User: How does a small helical binder grip a surface where greasy side chains sit beside hydroxyl groups and lysines? My target is LptC from Emticicia, a periplasmic protein of the lipopolysaccharide export transporter.

Target sequence: MRTVLLLFLFLASCTQSENKIQSKTYYDLAGLINQQISDLSAKKPLVEKTVVLAHKQERIETKDIDWNKELELFLQADLNKQSYQSGYTIDTKDKRVSYQLKAGEKLSVTQLLIEFDEKDLPKHIEATMHTNNYLYESDKKLTADLVNNQLKSYKIEGYKELFIGSRKNFSVEGKIKN

Starting minibinder: NKDKEKKKIQKKITKIQKEIVKIYKEGGSDAKKQLKKNKDLKKEFKELQEDLKDFKDDPDLQEQIEGISEVMKKISE

Here is the predicted structure of the unmutated complex.
């Protein structure tokens, strides 16, 4: 059962984003998330984690979290990759920046939005990811909330539908205590 | 050139995806057996996984590889 959840999230396969140090066209989401991973891995806070797969829900409280693995999808939502260059329109407003995948582009991240607090620190992140091919369709929504540049909660929800099966909905939500 | 290599990898992925769909649709009740016997497909998939060692940080390609594995597992059940 846990193997299915890990496989479903695809978290283990995308750990090699560290060499993306070049001029940043878009908001540096990878930088922000890597800082959170470092801080959380050192602090090892108590987390209330709720996982829903299909109709089955599990809730645990734990300090034992591999934050690289846990937040890997947020790293994948970073737009500062060479193949993503020029793929997005940018909408900048006071305390908010959003990116929308341009028509005709075939990249997995379809939207990224960051909202900032009164000190211009990130307070809310939303991203959407979509894939459709001969074997499956998947859609993911990522959300994160921060206070004073510290992650307080995160959620990953969506579905994956193999061509030989029913749609499997999922969600993972973590609320960081202390 | 990473862009050119990614395009080649994507073509290999798409080819394998189509082959799996064909095996499933044409095999009917025999799809599991036909998949198991298809040594060319297994060789192509293994070669694809080797090609992806340089693309471990590409989430689009990694998700597609996992999708191939998941579907092959479902057909084999």
């Amino acid at each position: 059962m846990r193997t299915v959840l890990l496989l479903f999230l695809f978290l283990a396969s995308c750990t090699q984003s560290e060499n993306k140090i070049q001029s940043k066209t878009y908001y540096d989401l990878a930088g922000l998330i890597n800082q959170q991973i470092s801080d959380l891995s050192a602090k090892k806070p108590l987390v209330e984690k709720t996982v829903v797969l299909a109709h089955k829900q599990e809730r645990i409280e734990t300090k034992d979290i591999d934050w690289n693995k846990e937040l890997e999808l947020f790293l994948q939502a970073d737009l500062n990759k060479q193949s993503y260059q020029s793929g997005y329109t940018i909408d900048t407003k006071d305390k908010r920046v959003s990116y929308q995948l341009k028509a005709g582009e075939k990249l997995s991240v379809t939207q990224l939005l960051i909202e900032f607090d009164e000190k211009d620190l990130p307070k809310h992140i939303e991203a959407t990811m979509h894939t459709n091919n001969y074997l499956y369709e998947s859609d993911k929504k990522l959300t994160a909330d921060l206070v004073n540049n510290q992650l307080k909660s995160y959620k990953i929800e969506g579905y994956k539908e193999l061509f030989i099966g029913s749609r499997k909905n999922f969600s993972v939500e973590g609320k960081i205590k202390n | 050139n990473k862009d050119k290599e990614k395009k080649k990898i994507q073509k290999k992925i798409t080819k394998i995806q189509k082959e799996i769909v064909k095996i499933y649709k044409e095999g009917g009740s025999d799809a599991k057996k036909q998949l198991k016997k298809n040594k060319d497909l297994k060789k192509e998939f293994k070669e694809l996984q080797e090609d992806l060692k340089d693309f471990k940080d590409d989430p689009d390609l990694q998700e597609q590889i996992e999708g191939i594995s998941e579907v092959m597992k479902k057909i084999s059940e």

Expert: It has to cover the greasy parts without stranding the polar ones. Here, binder helices 1 and 4 meet the target's Y134, L135, F163 and I164, while helix 4 also reaches T131, S138, K140 and K160. Every structure and binding effect I describe is computed, not measured. Each mutant of the binder is compared with the baseline, the best design so far.

User: What does E63Y do?

Expert: E63, on helix 4, hydrogen-bonds to target T131, S138 and Y136 and forms a salt bridge with K140. The predicted effect is negative. Tyrosine lies against target L73, M129, T131 and K140 and hydrogen-bonds to Q76, but the binder shifts and its E70 loses a salt bridge to target K160. The added packing probably cannot repay the lost charge pairs.

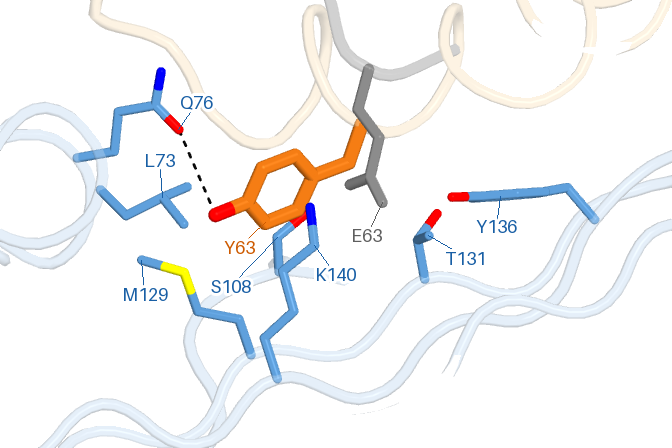
E63Y near target Q76, T131 and K140, with the old side chain gray, the new one orange and target residues blue. These views use one predicted model apiece and draw its polar contacts as dashes; a bond that most other predictions lack is treated as absent in the text.

User: And Q17R?

Expert: Q17, on helix 1, rests against target N133, Y134 and L135. Here the predicted effect is strongly negative. The mutant has no reliable placement, so contacts cannot explain it, though a long, charged side chain may fit this spot poorly.

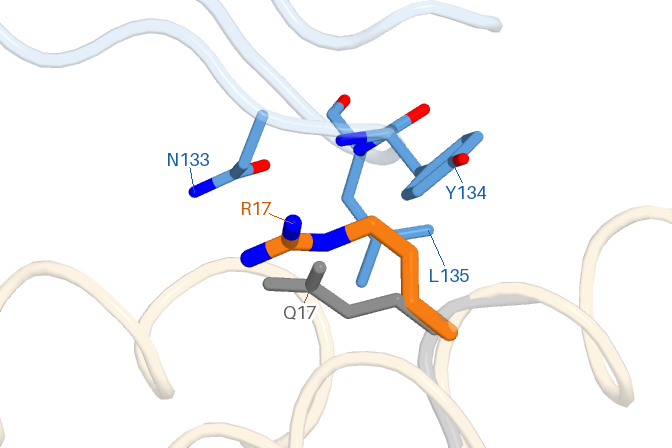
Q17R laid onto the baseline pose, beside target N133, Y134 and L135.

User: What about K6R?

Expert: K6, early in helix 1, only grazes target S83. The predicted effect is positive, and R6 joins the baseline. Arginine settles against S83, perhaps because its broad guanidinium group offers more surface at the same charge.

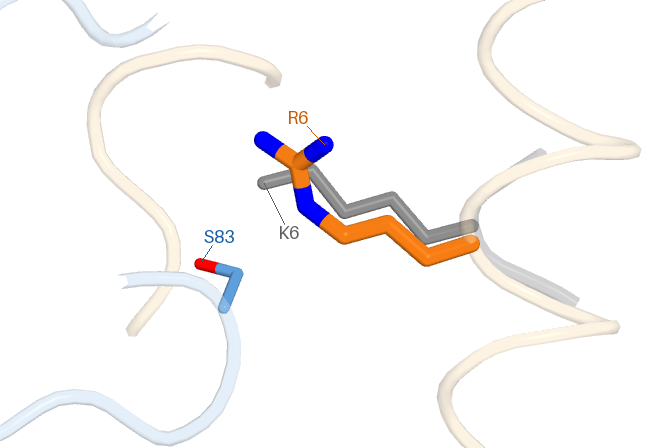
K6R beside target S83.

User: How does D60M fare?

Expert: In this baseline D60, on helix 4, hydrogen-bonds to target Y84 and S108. Methionine has a large negative predicted effect. It merely brushes S108, and its sulfur is probably a poor substitute for a carboxylate accepting bonds from hydroxyls.

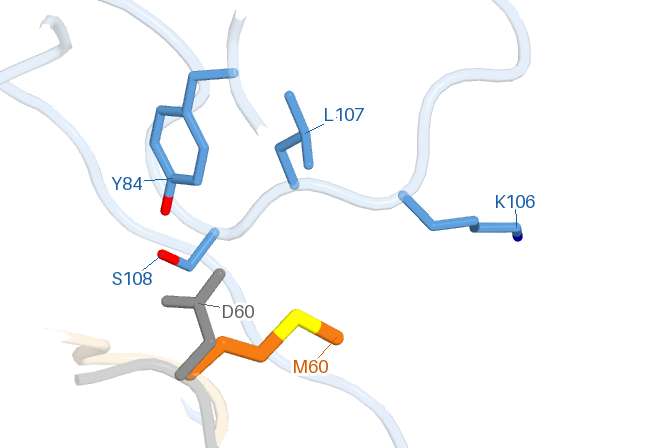
D60M with target Y84 and S108.

User: Suppose I try V21I+D60N+Q64F?

Expert: V21, on helix 1, touches target Y134 and F163. On helix 4, D60 bonds to Y84 and S108, while Q64 skims N133 and Y136. Together the mutations have a strongly negative predicted effect. I21 adds contact with L135 and F64 meets N133, but N60 just leans on S108. Losing the aspartate's hydrogen bonds is a plausible cause, as with D60M, though it is not isolated here.

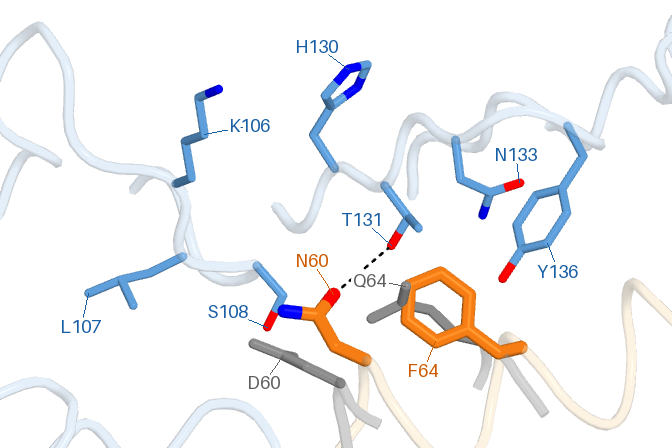
D60N and Q64F near target S108, N133 and Y136.

User: What happens with E70L+V71R+K74F?

Expert: These sit along helix 4: E70 pairs with target K160, V71 nestles against L135, L162 and F163, and K74 lies on I164. The predicted effect is negative and large. Neither L70 nor F74 finds a lasting partner, and R71 hardly reaches the hydrophobic patch. Removing a salt bridge and putting charge against greasy residues could both contribute.

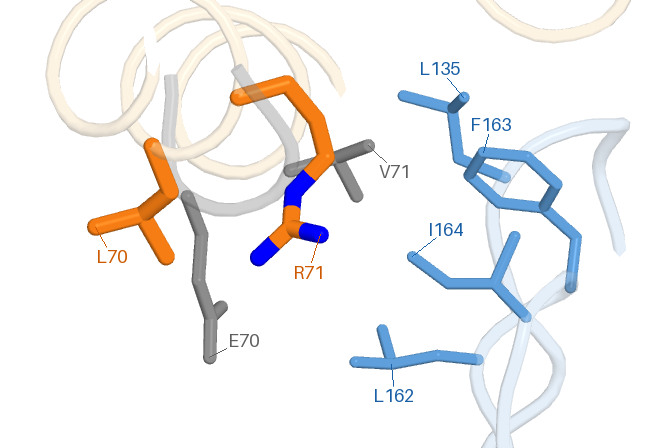
V71R and E70L near target L135, L162, F163 and I164, with the old binder laid onto the new pose.

User: Does K18E matter?

Expert: K18, on helix 1, lies against target Y134. The predicted effect is neutral, so K18 stays. Glutamate keeps that contact and adds a hydrogen bond to Y134, suggesting that either charge is acceptable here.

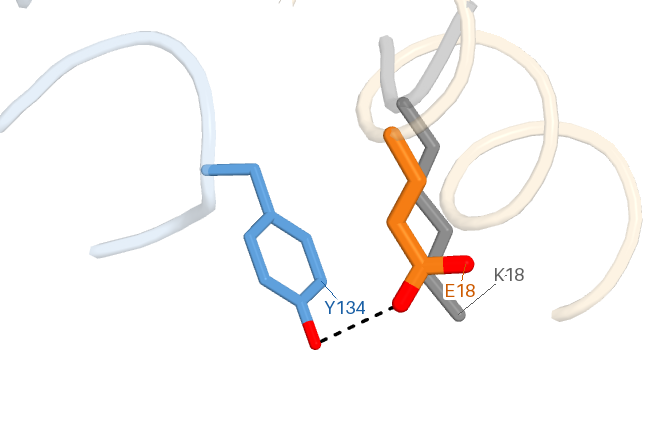
K18E beside target Y134.

User: And V71P?

Expert: Valine here contacts target L135, L162 and F163. With proline, the predicted effect is sharply negative. Only a faint touch on L135 remains, and binder K74 and I75 both leave target I164. Proline lacks the backbone NH that a helix needs, so it probably distorts this stretch.

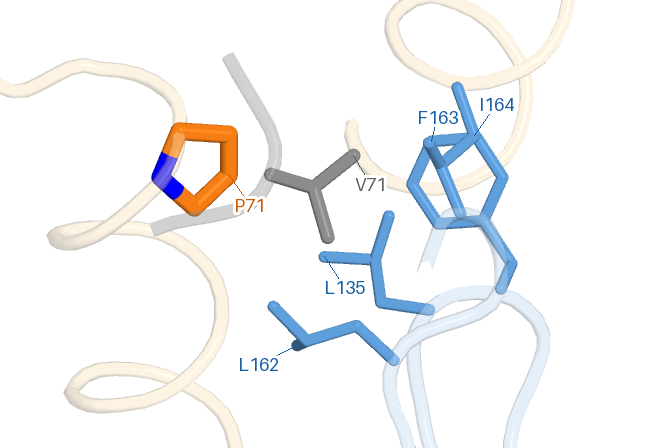
V71P with target L135, L162, F163 and I164.

User: What about K2Y+D3L?

Expert: At the start of helix 1, K2 has no lasting target partner and D3 grazes target Q82. The pair has a positive predicted effect, and both enter the baseline. Y2 rests on Q82 and L3 on S83. Uncharged side chains seem to cover this edge better, although their contributions cannot be separated.

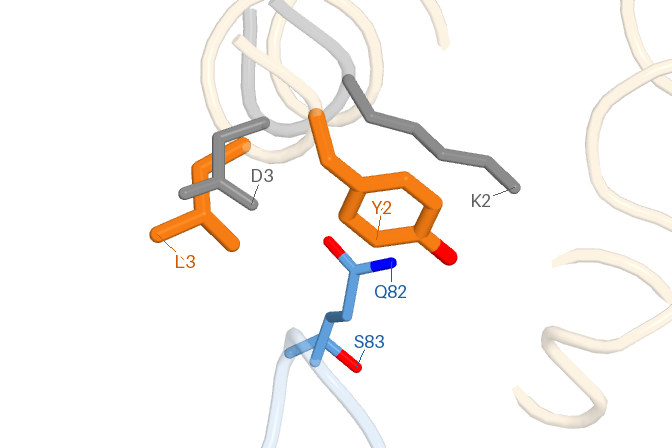
K2Y and D3L beside target Q82 and S83.

User: How about D58N+E63N+E70R?

Expert: D58, in a binder loop, brushes target S83, while E63 and E70 pair with target K140 and K160. The predicted effect comes out negative. N58 changes little. N63 hydrogen-bonds to Q76 and keeps a backbone bond with Y136, but both salt bridges vanish, and R70 puts positive charge near K160. Those lysines likely prefer acidic partners.

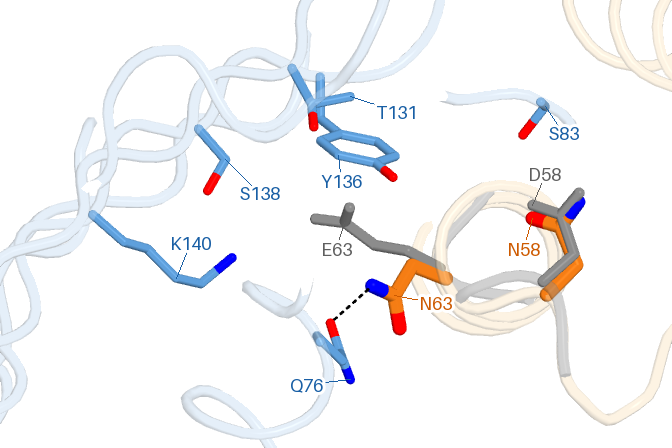
E63N and D58N with target Q76, S83, Y136 and K140.

User: What does Y2L+V21N+Q64K give?

Expert: Y2 covers target Q82, V21 touches Y134 and F163, and Q64 skims N133 and Y136. This mutant's predicted effect is negative. L2 loses contact, K64 remains marginal, and N21 stays on F163 while bonding to the backbone of Y134. Reduced nonpolar packing may be responsible, but hydrogen bonds at binder D60 and E63 also drop out.

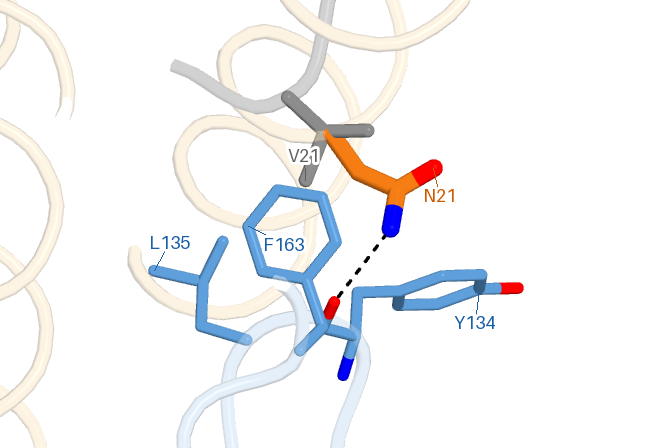
V21N with target Y134, L135 and F163.

User: And Y2L+Q17K+Q64M?

Expert: Y2 and Q64 start as just described, and Q17 lies against target N133 and L135. A large negative effect is predicted. No trustworthy pose emerges, leaving no contacts to interpret. The resemblance to Q17R makes positive charge at 17 a suspect, without clearing the other mutations.

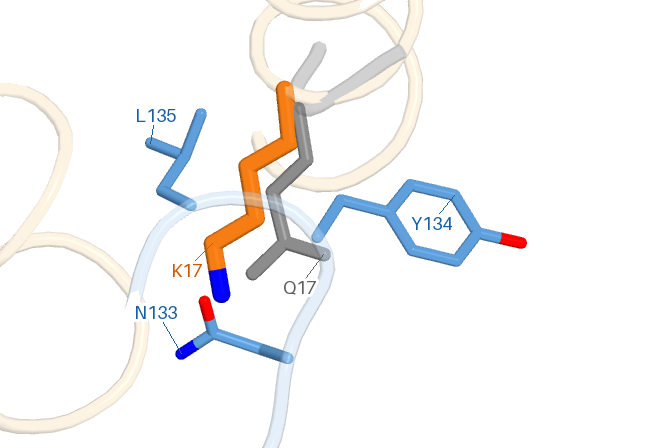
Q17K with target N133, Y134 and L135.

User: What about G67V+V71T?

Expert: G67, on helix 4, is in faint contact with target L135 and Y136, and V71 meets L135, L162 and F163. The predicted effect is essentially nil, leaving the baseline unchanged. V67 fills in against L135 and Y136, and T71 retains L135 and F163, but binder E63 loses its hydrogen bonds while keeping its salt bridge. Gains and losses may cancel.

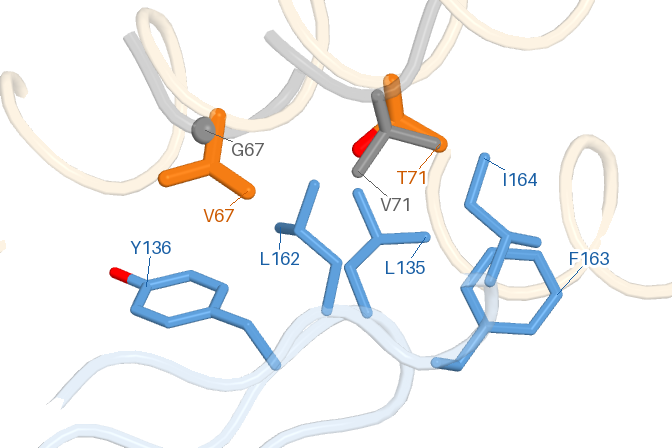
G67V and V71T with target L135, Y136, L162 and F163.

User: How does Y2M+R6Y turn out?

Expert: Y2 sits on target Q82, and R6 on S83. For this pair, the predicted effect is negative. The replacements keep the same partners, yet binder L3 slips off S83 and D60 loses its bond to the backbone of target S108. The fit at this edge may depend on side-chain shape.

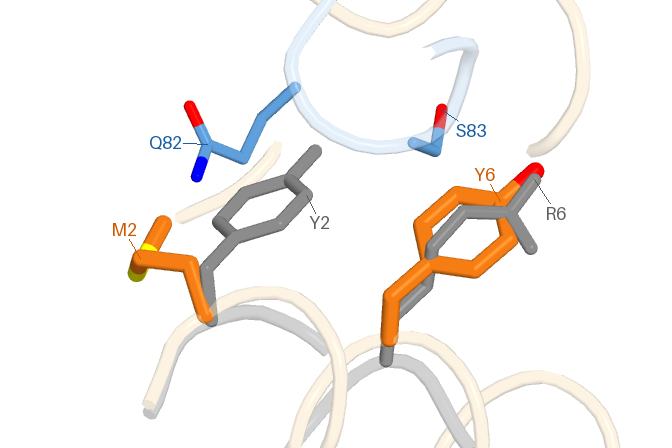
Y2M and R6Y beside target Q82 and S83.

User: Suppose I make K74L+I75W?

Expert: Near the end of helix 4, K74 lies along target L162 and I164, close to the like-charged K168, and I75 touches I164. The predicted effect is heavily negative. W75 reaches F163 and I164, but L74 scarcely meets L162 and binder V71 loses L135. The bulky ring may pry the helix away, or leucine may lack lysine's reach.

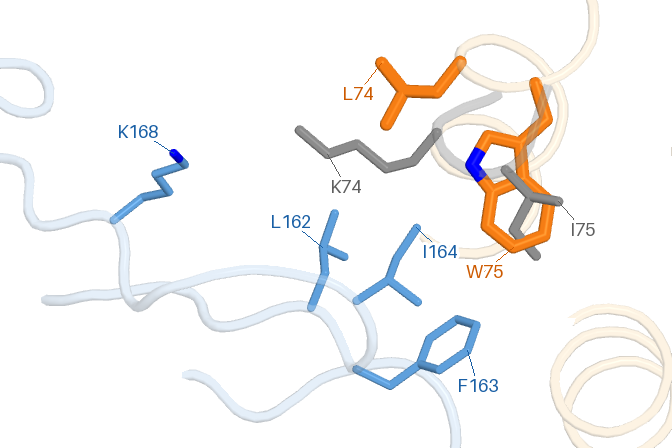
K74L and I75W with target L162, F163, I164 and K168.

User: What does E50K do?

Expert: E50, on helix 3, has no persistent contact with the target. Its charge reversal is predicted to be neutral and is not kept. Lysine finds no partner either, as expected away from the interface.

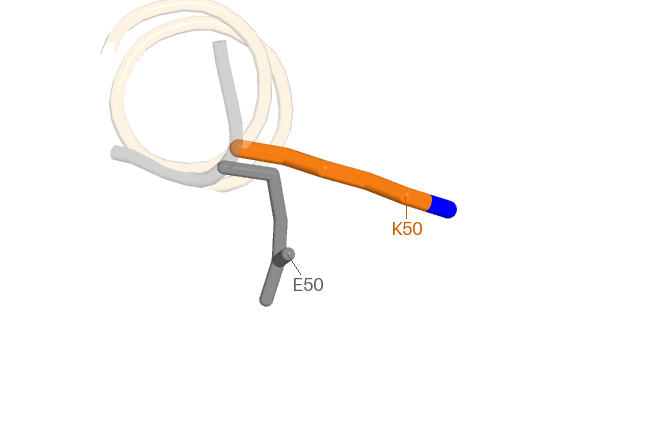
E50K, with no target residue close enough to draw.

User: And P59D+S69K+S76L?

Expert: All are on helix 4, where P59 touches target Q76 and K81, while S69 and S76 have no regular target partners. The predicted effect is positive, and all three join the baseline. D59 stays against Q76 and forms a salt bridge with K81. That is the likeliest explanation, but K69 and L76, though still out of contact, could help by favoring a helix.

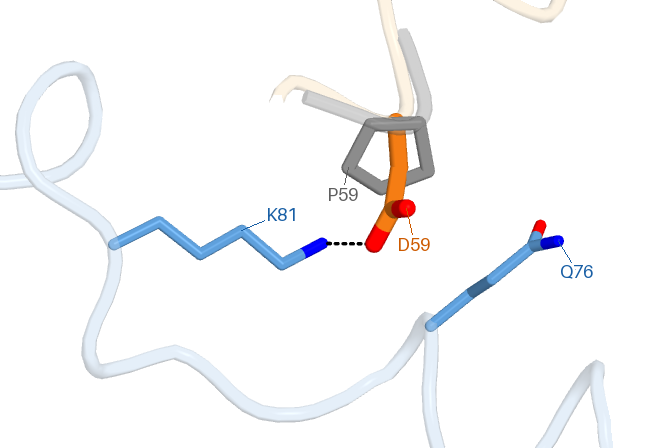
P59D with target Q76 and K81.

User: What about I65A+V71A?

Expert: I65, on helix 4, makes no sustained target contact, whereas V71 touches target L135, L162 and F163. The predicted effect is negligible, so the baseline holds. A65 stays out of contact, A71 keeps only L135, and binder I20 gains F163. That may compensate, and position 71 appears to tolerate a smaller residue.

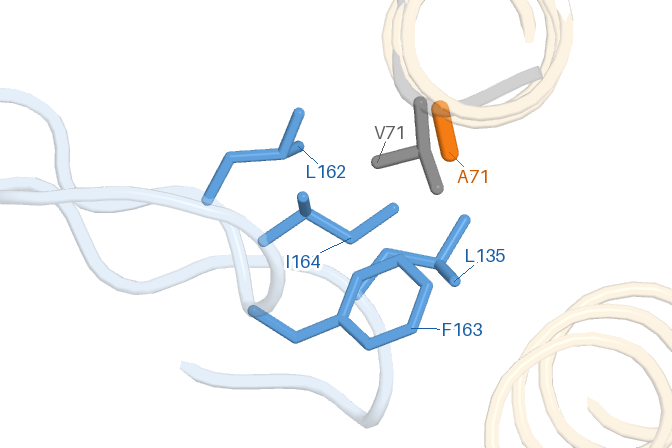
V71A with target L135, L162, F163 and I164.

User: Which design comes out best, and what does this target want?

Expert: The best carries K2Y+D3L+K6R+P59D+S69K+S76L. It has a confidently modelled interface and is predicted to bind far better than the start.

Final sequence: NYLKERKKIQKKITKIQKEIVKIYKEGGSDAKKQLKKNKDLKKEFKELQEDLKDFKDDDDLQEQIEGIKEVMKKILE

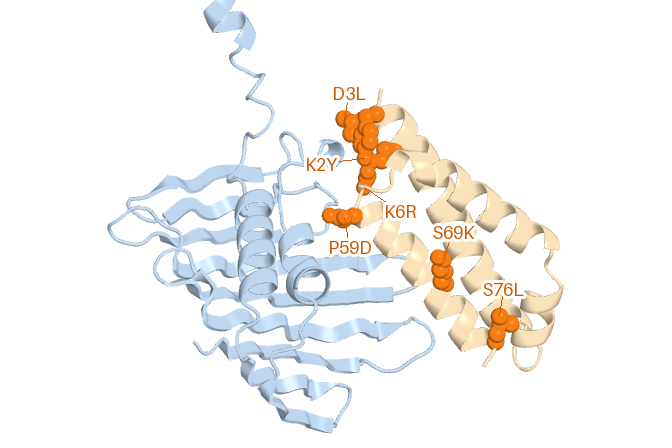
The final complex, with the target pale blue, the binder pale orange and side chains that differ from the start as orange spheres.

The predictions favor a hydrophobic center flanked by acidic residues. Binder I20, V21, Y24, I68, V71 and I75 cover the patch formed by target Y134, L135, F163 and I164. Position 71 seems to need a compact, uncharged side chain compatible with a helix: valine serves, and threonine and alanine are tolerated in the combinations tried.

Around that patch, the predictions favor binder D60 for hydrogen bonds to target Y84 and S108, and D59, E63 and E70 opposite target K81, K140 and K160. Glutamine suits binder position 17, against target N133 and L135. At the edge, binder Y2, L3 and R6 extend the packing onto target Q82 and S83.

The predictions argue against positive charge at binder position 17, proline at 71, and giving up the carboxylates at 60 and 63. With less certainty, since the mutations come in groups, they also disfavor losing the acid at 70, arginine at 71 and large aromatic rings at 74 and 75.